Designing a minibinder against a Chloroflexota response regulatory domain

The target is a response regulatory domain-containing protein from unclassified Chloroflexota, and the sequence used may be just one of its domains. The binder's site is a largely nonpolar helical surface bordered by loops.

Target sequence: MIKLMIADDDAKVRSAINLLLDQDRACWQVIAEVRNVNELFLMVEQENPQLLLLDWELPEECCGDKRPPYFCLKDRIHHLREINPNLYIIVLSSKPQVKSEAMEAGANSFVSKGDPPEIFLNALYTICEKPSEYLIGPSKKKSAYGNFAPILL

Starting binder, 91 residues: GEEEEDASVYRFLFQLIAAALRIKLEKLKKSGDSEKNAEALKQIKKQLEELMALANDYYESGGDGDGDDEAHDEEFDSLARKIMYQLGIIR

A model of the two together, with the target as the first chain:
């Protein structure tokens, strides 16, 4: 079973993802769900997940009326890789146009929330079928998207 | 901006729930127990029809931004919980 963490502020999104993942209980174990960046870093260190579903717009709890310019996706992924260098990260976003930025920030894969569900399902199925190809790190295998192998993290 | 993001999130939710129901349907067809499958298939078909009706209501409203969005959220949550309960995913 692959240890998976969900990072998204929307409880409905987390429930729908759990519904989908529960259809393949042999593959997935959801070990934590987090709603903000502080919980994300804490729980990744504590639980050591293999796969992270990371919402692009995950909020910072302590910065409600202040801009958090220091916590863009690139900075978040950089910090996650300091905690767990082998963490496989799928970025989810309602904005399909940010795919290139997400991949340059160090995401292993990207799924738009507006895409057909087959895109998300295929990303999950590919990992479930060959976990050793995706969960060991990019230096030993080609990523599911092939063309992002040069991203160094 | 933010209103486009909300509509995209609801589309994502509907698509994930529909995909989960389709996967469940395919597993029931493979199990070969036609009598239990017939009742389960009827329930899944009804749930898919309810989901599609809710999605059509949501898209027709166009996200007009008043308090009706909270009513749509509660209706969606109720339907999603009902489906998850009937599929045996919660409790």
């Amino acid at each position: 079973m692959i240890k998976l963490m969900i990072a998204d502020d929307d409880a409905k999104v987390r429930s729908a993802i759990n519904l989908l993942l529960d259809q393949d209980r042999a593959c997935w174990q959801v070990i934590a769900e987090v709603r903000n960046v502080n919980e994300l870093f804490l729980m990744v260190e504590q639980e050591n997940p293999q796969l992270l579903l990371l919402d692009w717009e995950l909020p910072e709890e302590c910065c409600g009326d202040k801009r958090p310019p220091y916590f863009c996706l690139k900075d978040r992924i950089h910090h996650l890789r300091e905690i767990n260098p082998n963490l496989y990260i799928i970025v989810l976003s309602s904005k399909p146009q940010v795919k290139s930025e997400a991949m340059e920030a160090g995401a292993n894969s990207f799924v738009s929330k507006g895409d057909p569900p087959e895109i998300f399902l295929n990303a999950l199925y590919t990992i479930c079928e060959k976990p050793s190809e995706y969960l060991i790190g990019p230096s030993k295998k080609k990523s599911a998207y092939g063309n992002f192998a040069p991203i160094l993290l | 901006g933010e209103e486009e993001e909300d509509a995209s999130v609801y589309r994502f939710l509907f698509q994930l729930i529909a995909a989960a129901l389709r996967i469940k349907l395919e597993k029931l067809k493979k199990s070969g127990d036609s009598e239990k499958n017939a009742e389960a298939l009827k329930q899944i078909k009804k749930q898919l029809e309810e989901l599609m009706a809710l999605a059509n209501d949501y898209y027709e409203s166009g996200g007009d931004g008043d308090g009706d969005d909270e009513a749509h959220d509660e209706e969606f949550d109720s339907l999603a919980r009902k489906i998850m309960y009937q599929l045996g995913i919660i409790r």

The binder lays its first helix across the site, and its third helix reaches the target's Lys12, Ser15 and Leu19. Each variant is compared with the baseline, the best design so far. All structures and binding outcomes here are computed predictions, not experimental measurements.

1. Problem: Glu5, in the binder's first helix, touches the target's Ser94 and lies near the like-charged Glu57. What does p.Glu5Gln do? Solution: The modelled interaction is about the same, and the baseline stays. Gln5 only grazes those residues, while the binder's Arg22 picks up the target's Ile151. Any relief from charge repulsion may be offset by the looser contact.

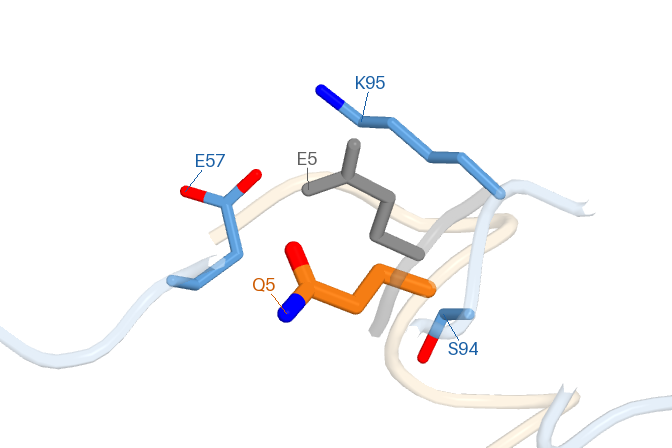
The p.Glu5Gln substitution near the target's Glu57, Ser94 and Lys95; in close-ups, the old side chain is gray, the new one orange and target residues blue. Throughout, dashed lines are the polar contacts of just the one model drawn; the text follows the consensus of the predictions, so the two can differ.

2. Problem: In the same helix, Gln15 rests on the target's Pro117, and Ala20 on its Leu19 and Leu20. How do p.Gln15His and p.Ala20Pro fare together? Solution: The modelled interaction gets much weaker, and both are dropped. No reliable binding arrangement emerges. Proline lacks the backbone NH that a helix needs for hydrogen bonding, making it the likelier cause, but neither substitution is tested alone.

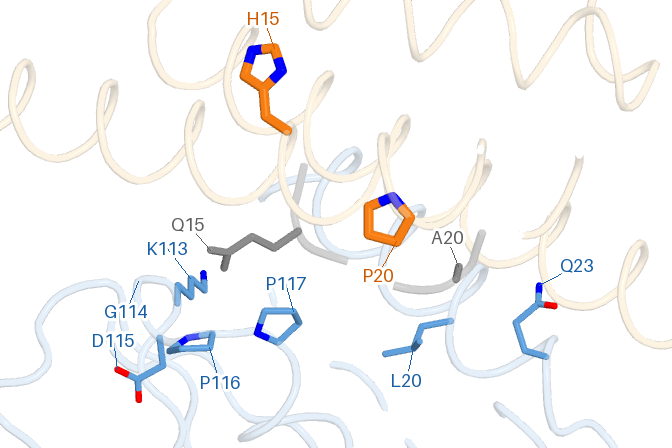
The p.Gln15His and p.Ala20Pro variant overlaid on the earlier pose, with the target's Leu20, Gln23 and Lys113 through Pro117.

3. Problem: The binder's Phe12, also in the first helix, lies against the target's Val13 and Lys113. What follows from p.Phe12Leu? Solution: The baseline stays, as the modelled interaction becomes far weaker. The binder can no longer be placed with confidence. Leucine is nonpolar too, so the position probably needs the size or flat shape of the ring.

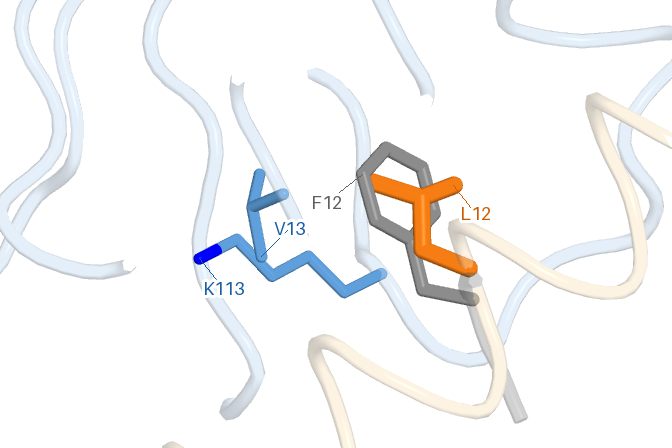
The p.Phe12Leu variant overlaid on the earlier pose, with the target's Val13 and Lys113.

4. Problem: One turn along, the binder's Leu16 contacts the target's Ala16, Ile17 and Phe120. What is the effect of p.Leu16Ile? Solution: The modelled interaction gets stronger, and this variant becomes the baseline. Ile16 keeps Ala16 and Phe120 but trades Ile17 for Leu20. The binder's Phe12 now reaches Ile17 and forms a backbone-to-backbone hydrogen bond with the target's Lys113, while the binder's Ile23 meets the target's Leu135. Isoleucine branches closer to the backbone, which may leave the ring room to settle.

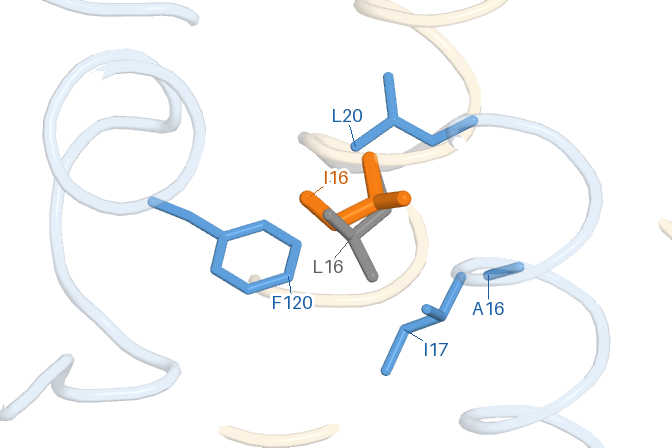
The p.Leu16Ile substitution with the target's Ala16, Ile17, Leu20 and Phe120, the old binder overlaid on the new pose.

5. Problem: Early in the first helix, Ser8 touches the target's Ser94 and Lys113. Farther along, Lys27 touches the target's Tyr134 and hydrogen-bonds to its Gln23 backbone. What do p.Ser8Arg and p.Lys27Asn do together? Solution: A stronger modelled interaction results, and both are carried forward. Arg8 keeps serine's contacts, reaches Pro96, hydrogen-bonds to Ser112 and the Lys113 backbone, and forms a salt bridge with Asp115. Asn27 just brushes Gln23. The binder repositions, losing its Phe12 backbone bond, its Lys30 salt bridge to Glu133 and its Met84 contact with Ser15. Arginine's reach and charge plausibly suit these polar loops, though neither substitution is isolated.

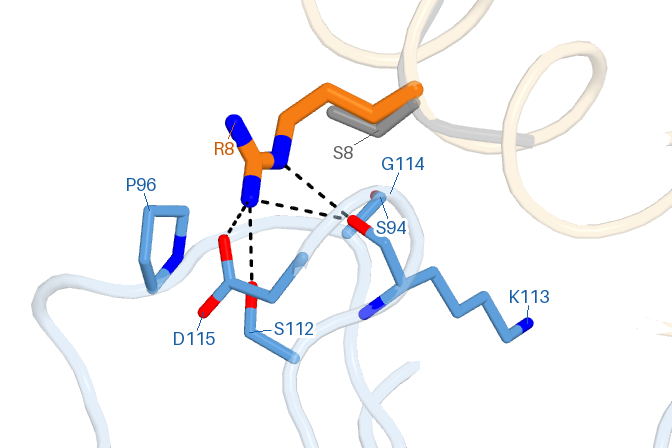
The p.Ser8Arg substitution among the target's Ser94, Pro96 and Ser112 through Asp115.

6. Problem: Neither Leu54, in the binder's second helix, nor Leu87, in its third, holds a lasting contact with the target. What comes of p.Leu54Met with p.Leu87Val? Solution: The modelled interaction hardly changes, so neither is kept. Met54 stays clear of the target, and Val87 skims its Leu19. The binder's Arg8 adds a hydrogen bond to the target's Ser94 backbone. These nonpolar swaps seem too peripheral to matter.

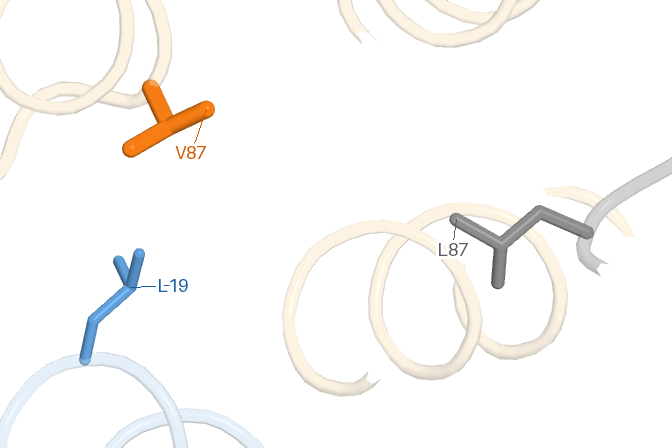
The p.Leu87Val substitution near the target's Leu19, the old binder overlaid on the new pose.

7. Problem: Lys82, in the binder's third helix, has no regular partner on the target. Does reversing its charge with p.Lys82Asp matter? Solution: The modelled interaction holds level, and the baseline stands. Asp82 finds no partner either, which may explain the tolerance. Elsewhere, the target's Lys12 gains a hydrogen bond from the binder's Tyr10 and a salt bridge with its Asp77, and the binder's Met84 regains Ser15.

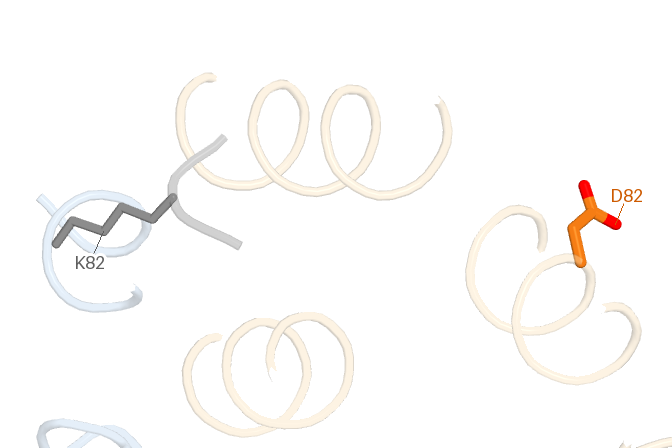
The p.Lys82Asp substitution, the old binder overlaid on the new pose, with no target residue near enough to draw.

8. Problem: The binder's Leu54 sits outside the interface. What happens when p.Leu54Lys puts a charge there? Solution: Little changes in the modelled interaction, and leucine is retained. Lys54 also stays off the target. The binder moves, with Arg8 bonding to the target's Ser94 backbone, Asp77 touching its Lys12 and Met84 its Ser15. Position 54 appears to accept quite different side chains.

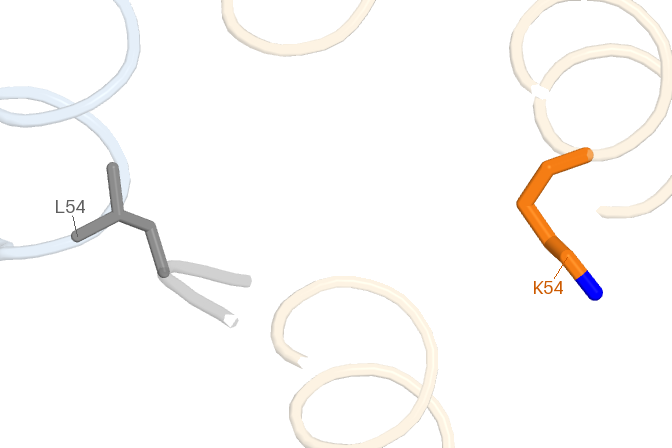
The p.Leu54Lys substitution, the old binder overlaid on the new pose, with no target residue in close range.

9. Problem: Leu13, in the binder's first helix, leans on the target's Lys12 and Val13. How does p.Leu13Ile compare? Solution: The modelled interaction is essentially unchanged, and the substitution is set aside. Although the binder's placement alters, Ile13 touches the same residues. Either isomer seems able to cover valine and the hydrocarbon part of lysine.

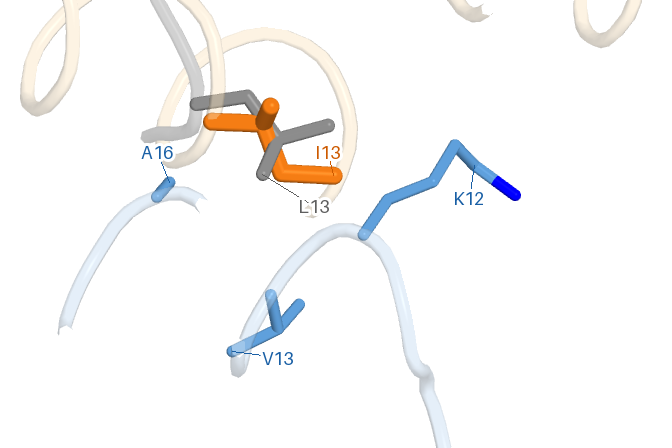
The p.Leu13Ile substitution beside the target's Lys12, Val13 and Ala16.

10. Problem: The binder's Phe12 now nestles against the target's Ile17, Lys113 and Phe120. What does p.Phe12Asp do? Solution: The modelled interaction gets far weaker, so phenylalanine stays. No dependable placement is found. Despite the nearby lysine, aspartate would bring a charge into largely nonpolar surroundings. Since leucine also fares poorly here, losing the ring may be the shared cause.

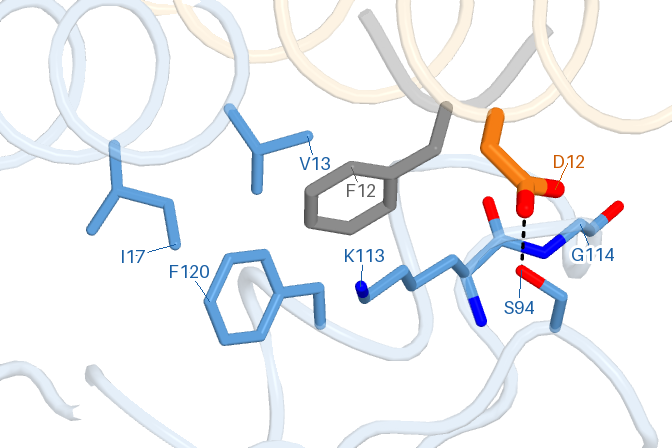
The p.Phe12Asp substitution with the target's Val13, Ile17, Ser94, Lys113, Gly114 and Phe120.

11. Problem: Gln86, in the binder's third helix, makes no consistent contact with the target. What is the result of p.Gln86Ala? Solution: The baseline remains, with the modelled interaction much as before. Ala86 is likewise out of contact, and the binder's Arg8 again bonds to the target's Ser94 backbone. The glutamine side chain appears dispensable.

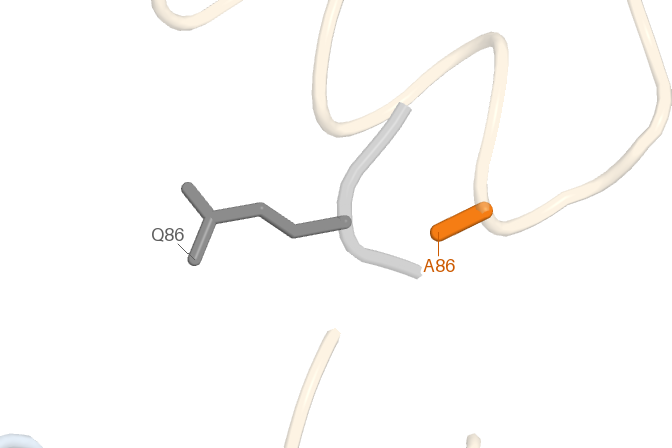
The p.Gln86Ala substitution, the old binder overlaid on the new pose, with no target residue nearby.

12. Problem: Gln47, in the binder's second helix, has no regular partner on the target. How does p.Gln47Trp fare? Solution: The modelled interaction gets much stronger, giving a new baseline. Yet Trp47 has no lasting target contact either. The binder repositions: Tyr10 hydrogen-bonds to the target's Lys12, Asp77 forms a salt bridge with it, and Met84 meets the target's Ser15. These same contacts appear in variant 7 without benefit, so they do not explain the gain. Tryptophan might steady the binder's own fold, but that is conjecture.

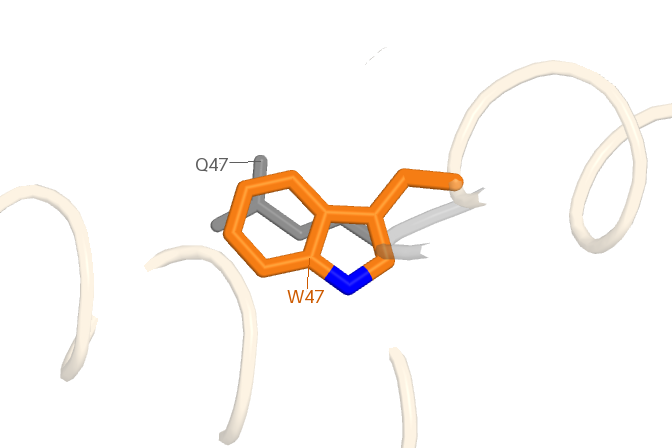
The p.Gln47Trp substitution, the old binder overlaid on the new pose, with no target residue near enough to draw.

13. Problem: The binder's Asp57, in the same helix, also lies outside the interface. What follows from p.Asp57Ala? Solution: The modelled interaction gets weaker, and aspartate is kept. Ala57 does not engage the target, but the binder's Met84 loses the target's Leu19. The effect is presumably indirect, perhaps through the arrangement of the helices.

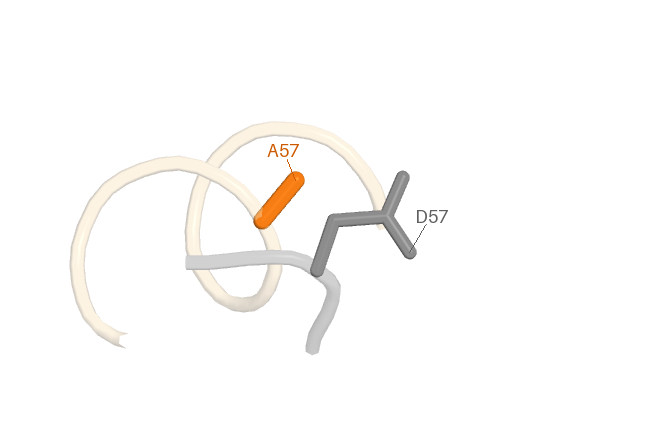
The p.Asp57Ala substitution, with no target residue in close range.

14. Problem: Ala19, in the binder's first helix, touches the target's Phe148. What does the longer side chain of p.Ala19Met do? Solution: There is no clear change in the modelled interaction, and the baseline holds. Met19 reaches the target's Pro117, Leu121 and Ile136, while the binder's Met52 takes over Phe148. There seems to be room for a flexible nonpolar chain, but filling it brings no net predicted gain.

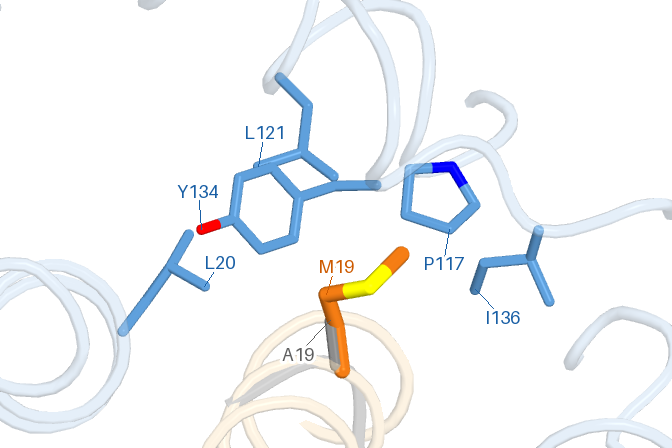
The p.Ala19Met substitution with the target's Leu20, Pro117, Leu121, Tyr134 and Ile136, the old binder overlaid on the new pose.

15. Problem: Farther along that helix, Ile23 contacts the target's Gln23 and Tyr145, while Glu26 has no stable partner. What comes of p.Ile23Phe with p.Glu26Ser? Solution: The modelled interaction stays about level, and the pair is not adopted. Phe23 lies against the target's Leu20, Gln23 and Tyr134, and Ser26 grazes Tyr134. The binder's Phe12 loses the target's Leu92, so gains and losses may cancel.

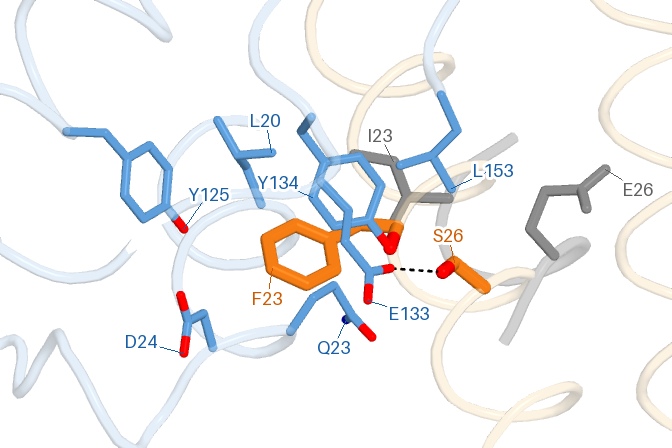
The p.Ile23Phe and p.Glu26Ser substitutions near the target's Leu20, Gln23, Asp24, Tyr125, Glu133, Tyr134 and Leu153.

16. Problem: With the binder's Ile23 still against the target's Gln23 and Tyr145, what does p.Ile23Phe do alone? Solution: Isoleucine stays, as the modelled interaction is comparable. The ring keeps Gln23 and exchanges Tyr145 for Leu20 and Leu121. This part of the site apparently accommodates either nonpolar shape.

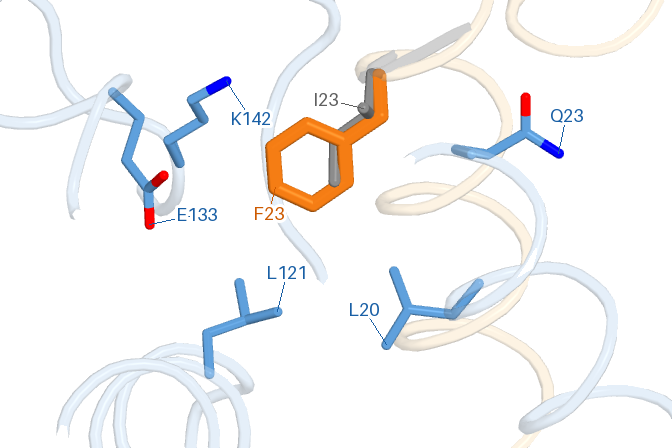
The p.Ile23Phe substitution with the target's Leu20, Gln23, Leu121, Glu133 and Lys142, the old binder overlaid on the new pose.

17. Problem: The binder's Glu26 holds no lasting contact with the target. What does p.Glu26Ser do alone? Solution: The modelled interaction neither strengthens nor weakens appreciably, and the baseline is unchanged. Ser26 also lacks a partner, though the binder's Ile23 gains the target's Tyr134. The charge here seems to matter little.

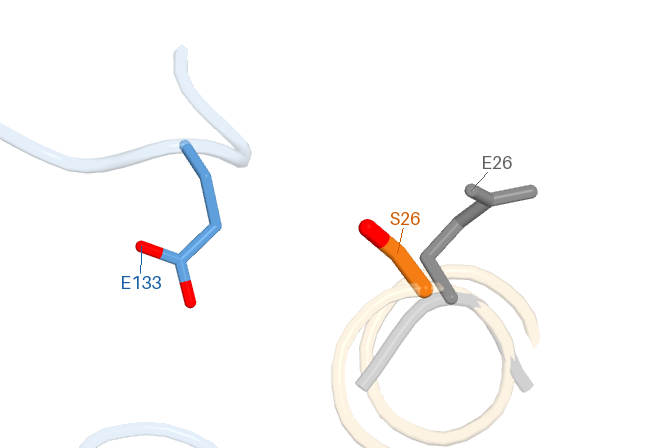
The p.Glu26Ser substitution near the target's Glu133.

18. Problem: The binder's Ala20 rests on the target's Leu19 and Leu20. What is the effect of p.Ala20Gly? Solution: The modelled interaction remains similar, and alanine is kept. Gly20 only skims those leucines and Gln23. The methyl group therefore seems inessential, suggesting that the loss in variant 2 involves more than removing alanine.

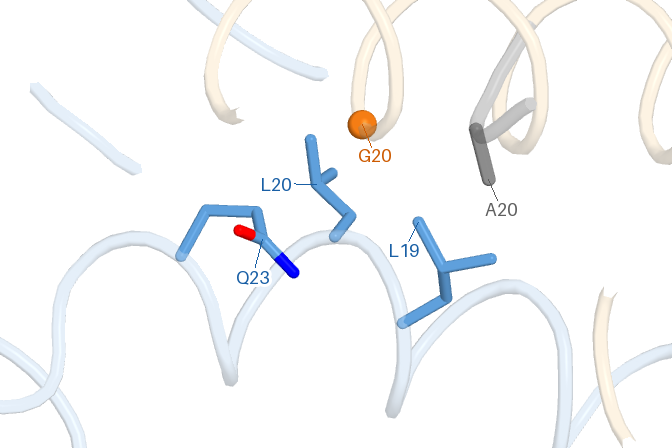
The p.Ala20Gly substitution beside the target's Leu19, Leu20 and Gln23.

The best design overall is variant 12, which carries p.Ser8Arg, p.Leu16Ile, p.Lys27Asn and p.Gln47Trp. Its modelled interaction is much stronger than the starting binder's, and its interface is predicted with confidence.

Final sequence: GEEEEDARVYRFLFQIIAAALRIKLENLKKSGDSEKNAEALKQIKKWLEELMALANDYYESGGDGDGDDEAHDEEFDSLARKIMYQLGIIR

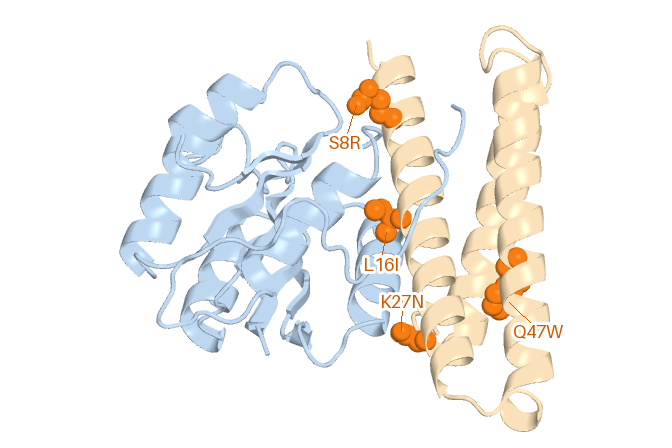
The whole final complex, with the target pale blue, the binder pale orange and side chains that differ from the start as orange spheres.

The predictions favor a binder whose first helix presents a nonpolar face to this target. Phenylalanine at position 12 appears central, contacting the target's Val13, Ile17, Leu92, Lys113 and Phe120. Isoleucine is preferred to leucine at 16, against the target's Ala16, Leu20 and Phe120. There is more freedom nearby: leucine or isoleucine at 13, alanine or methionine at 19, alanine or glycine at 20, and isoleucine or phenylalanine at 23. The binder's Met84, Leu87 and Ile89 help cover the target's Leu19.

Around this core, the predictions favor Arg8 and Asn27 as a pair. In the final model, Arg8 lies against the target's Ser94 and Pro96 without its earlier salt bridge, and Asn27 bonds to the target's Gln23 backbone. The binder's Glu5 pairs with the target's Lys95, and its Tyr10 and Asp77 with Lys12. Away from the interface, the binder's Trp47 and Asp57 are favored for reasons that remain unclear. The predictions argue against leucine or aspartate at 12, alanine at 57, and histidine at 15 combined with proline at 20, where breaking the helix is the likelier hazard.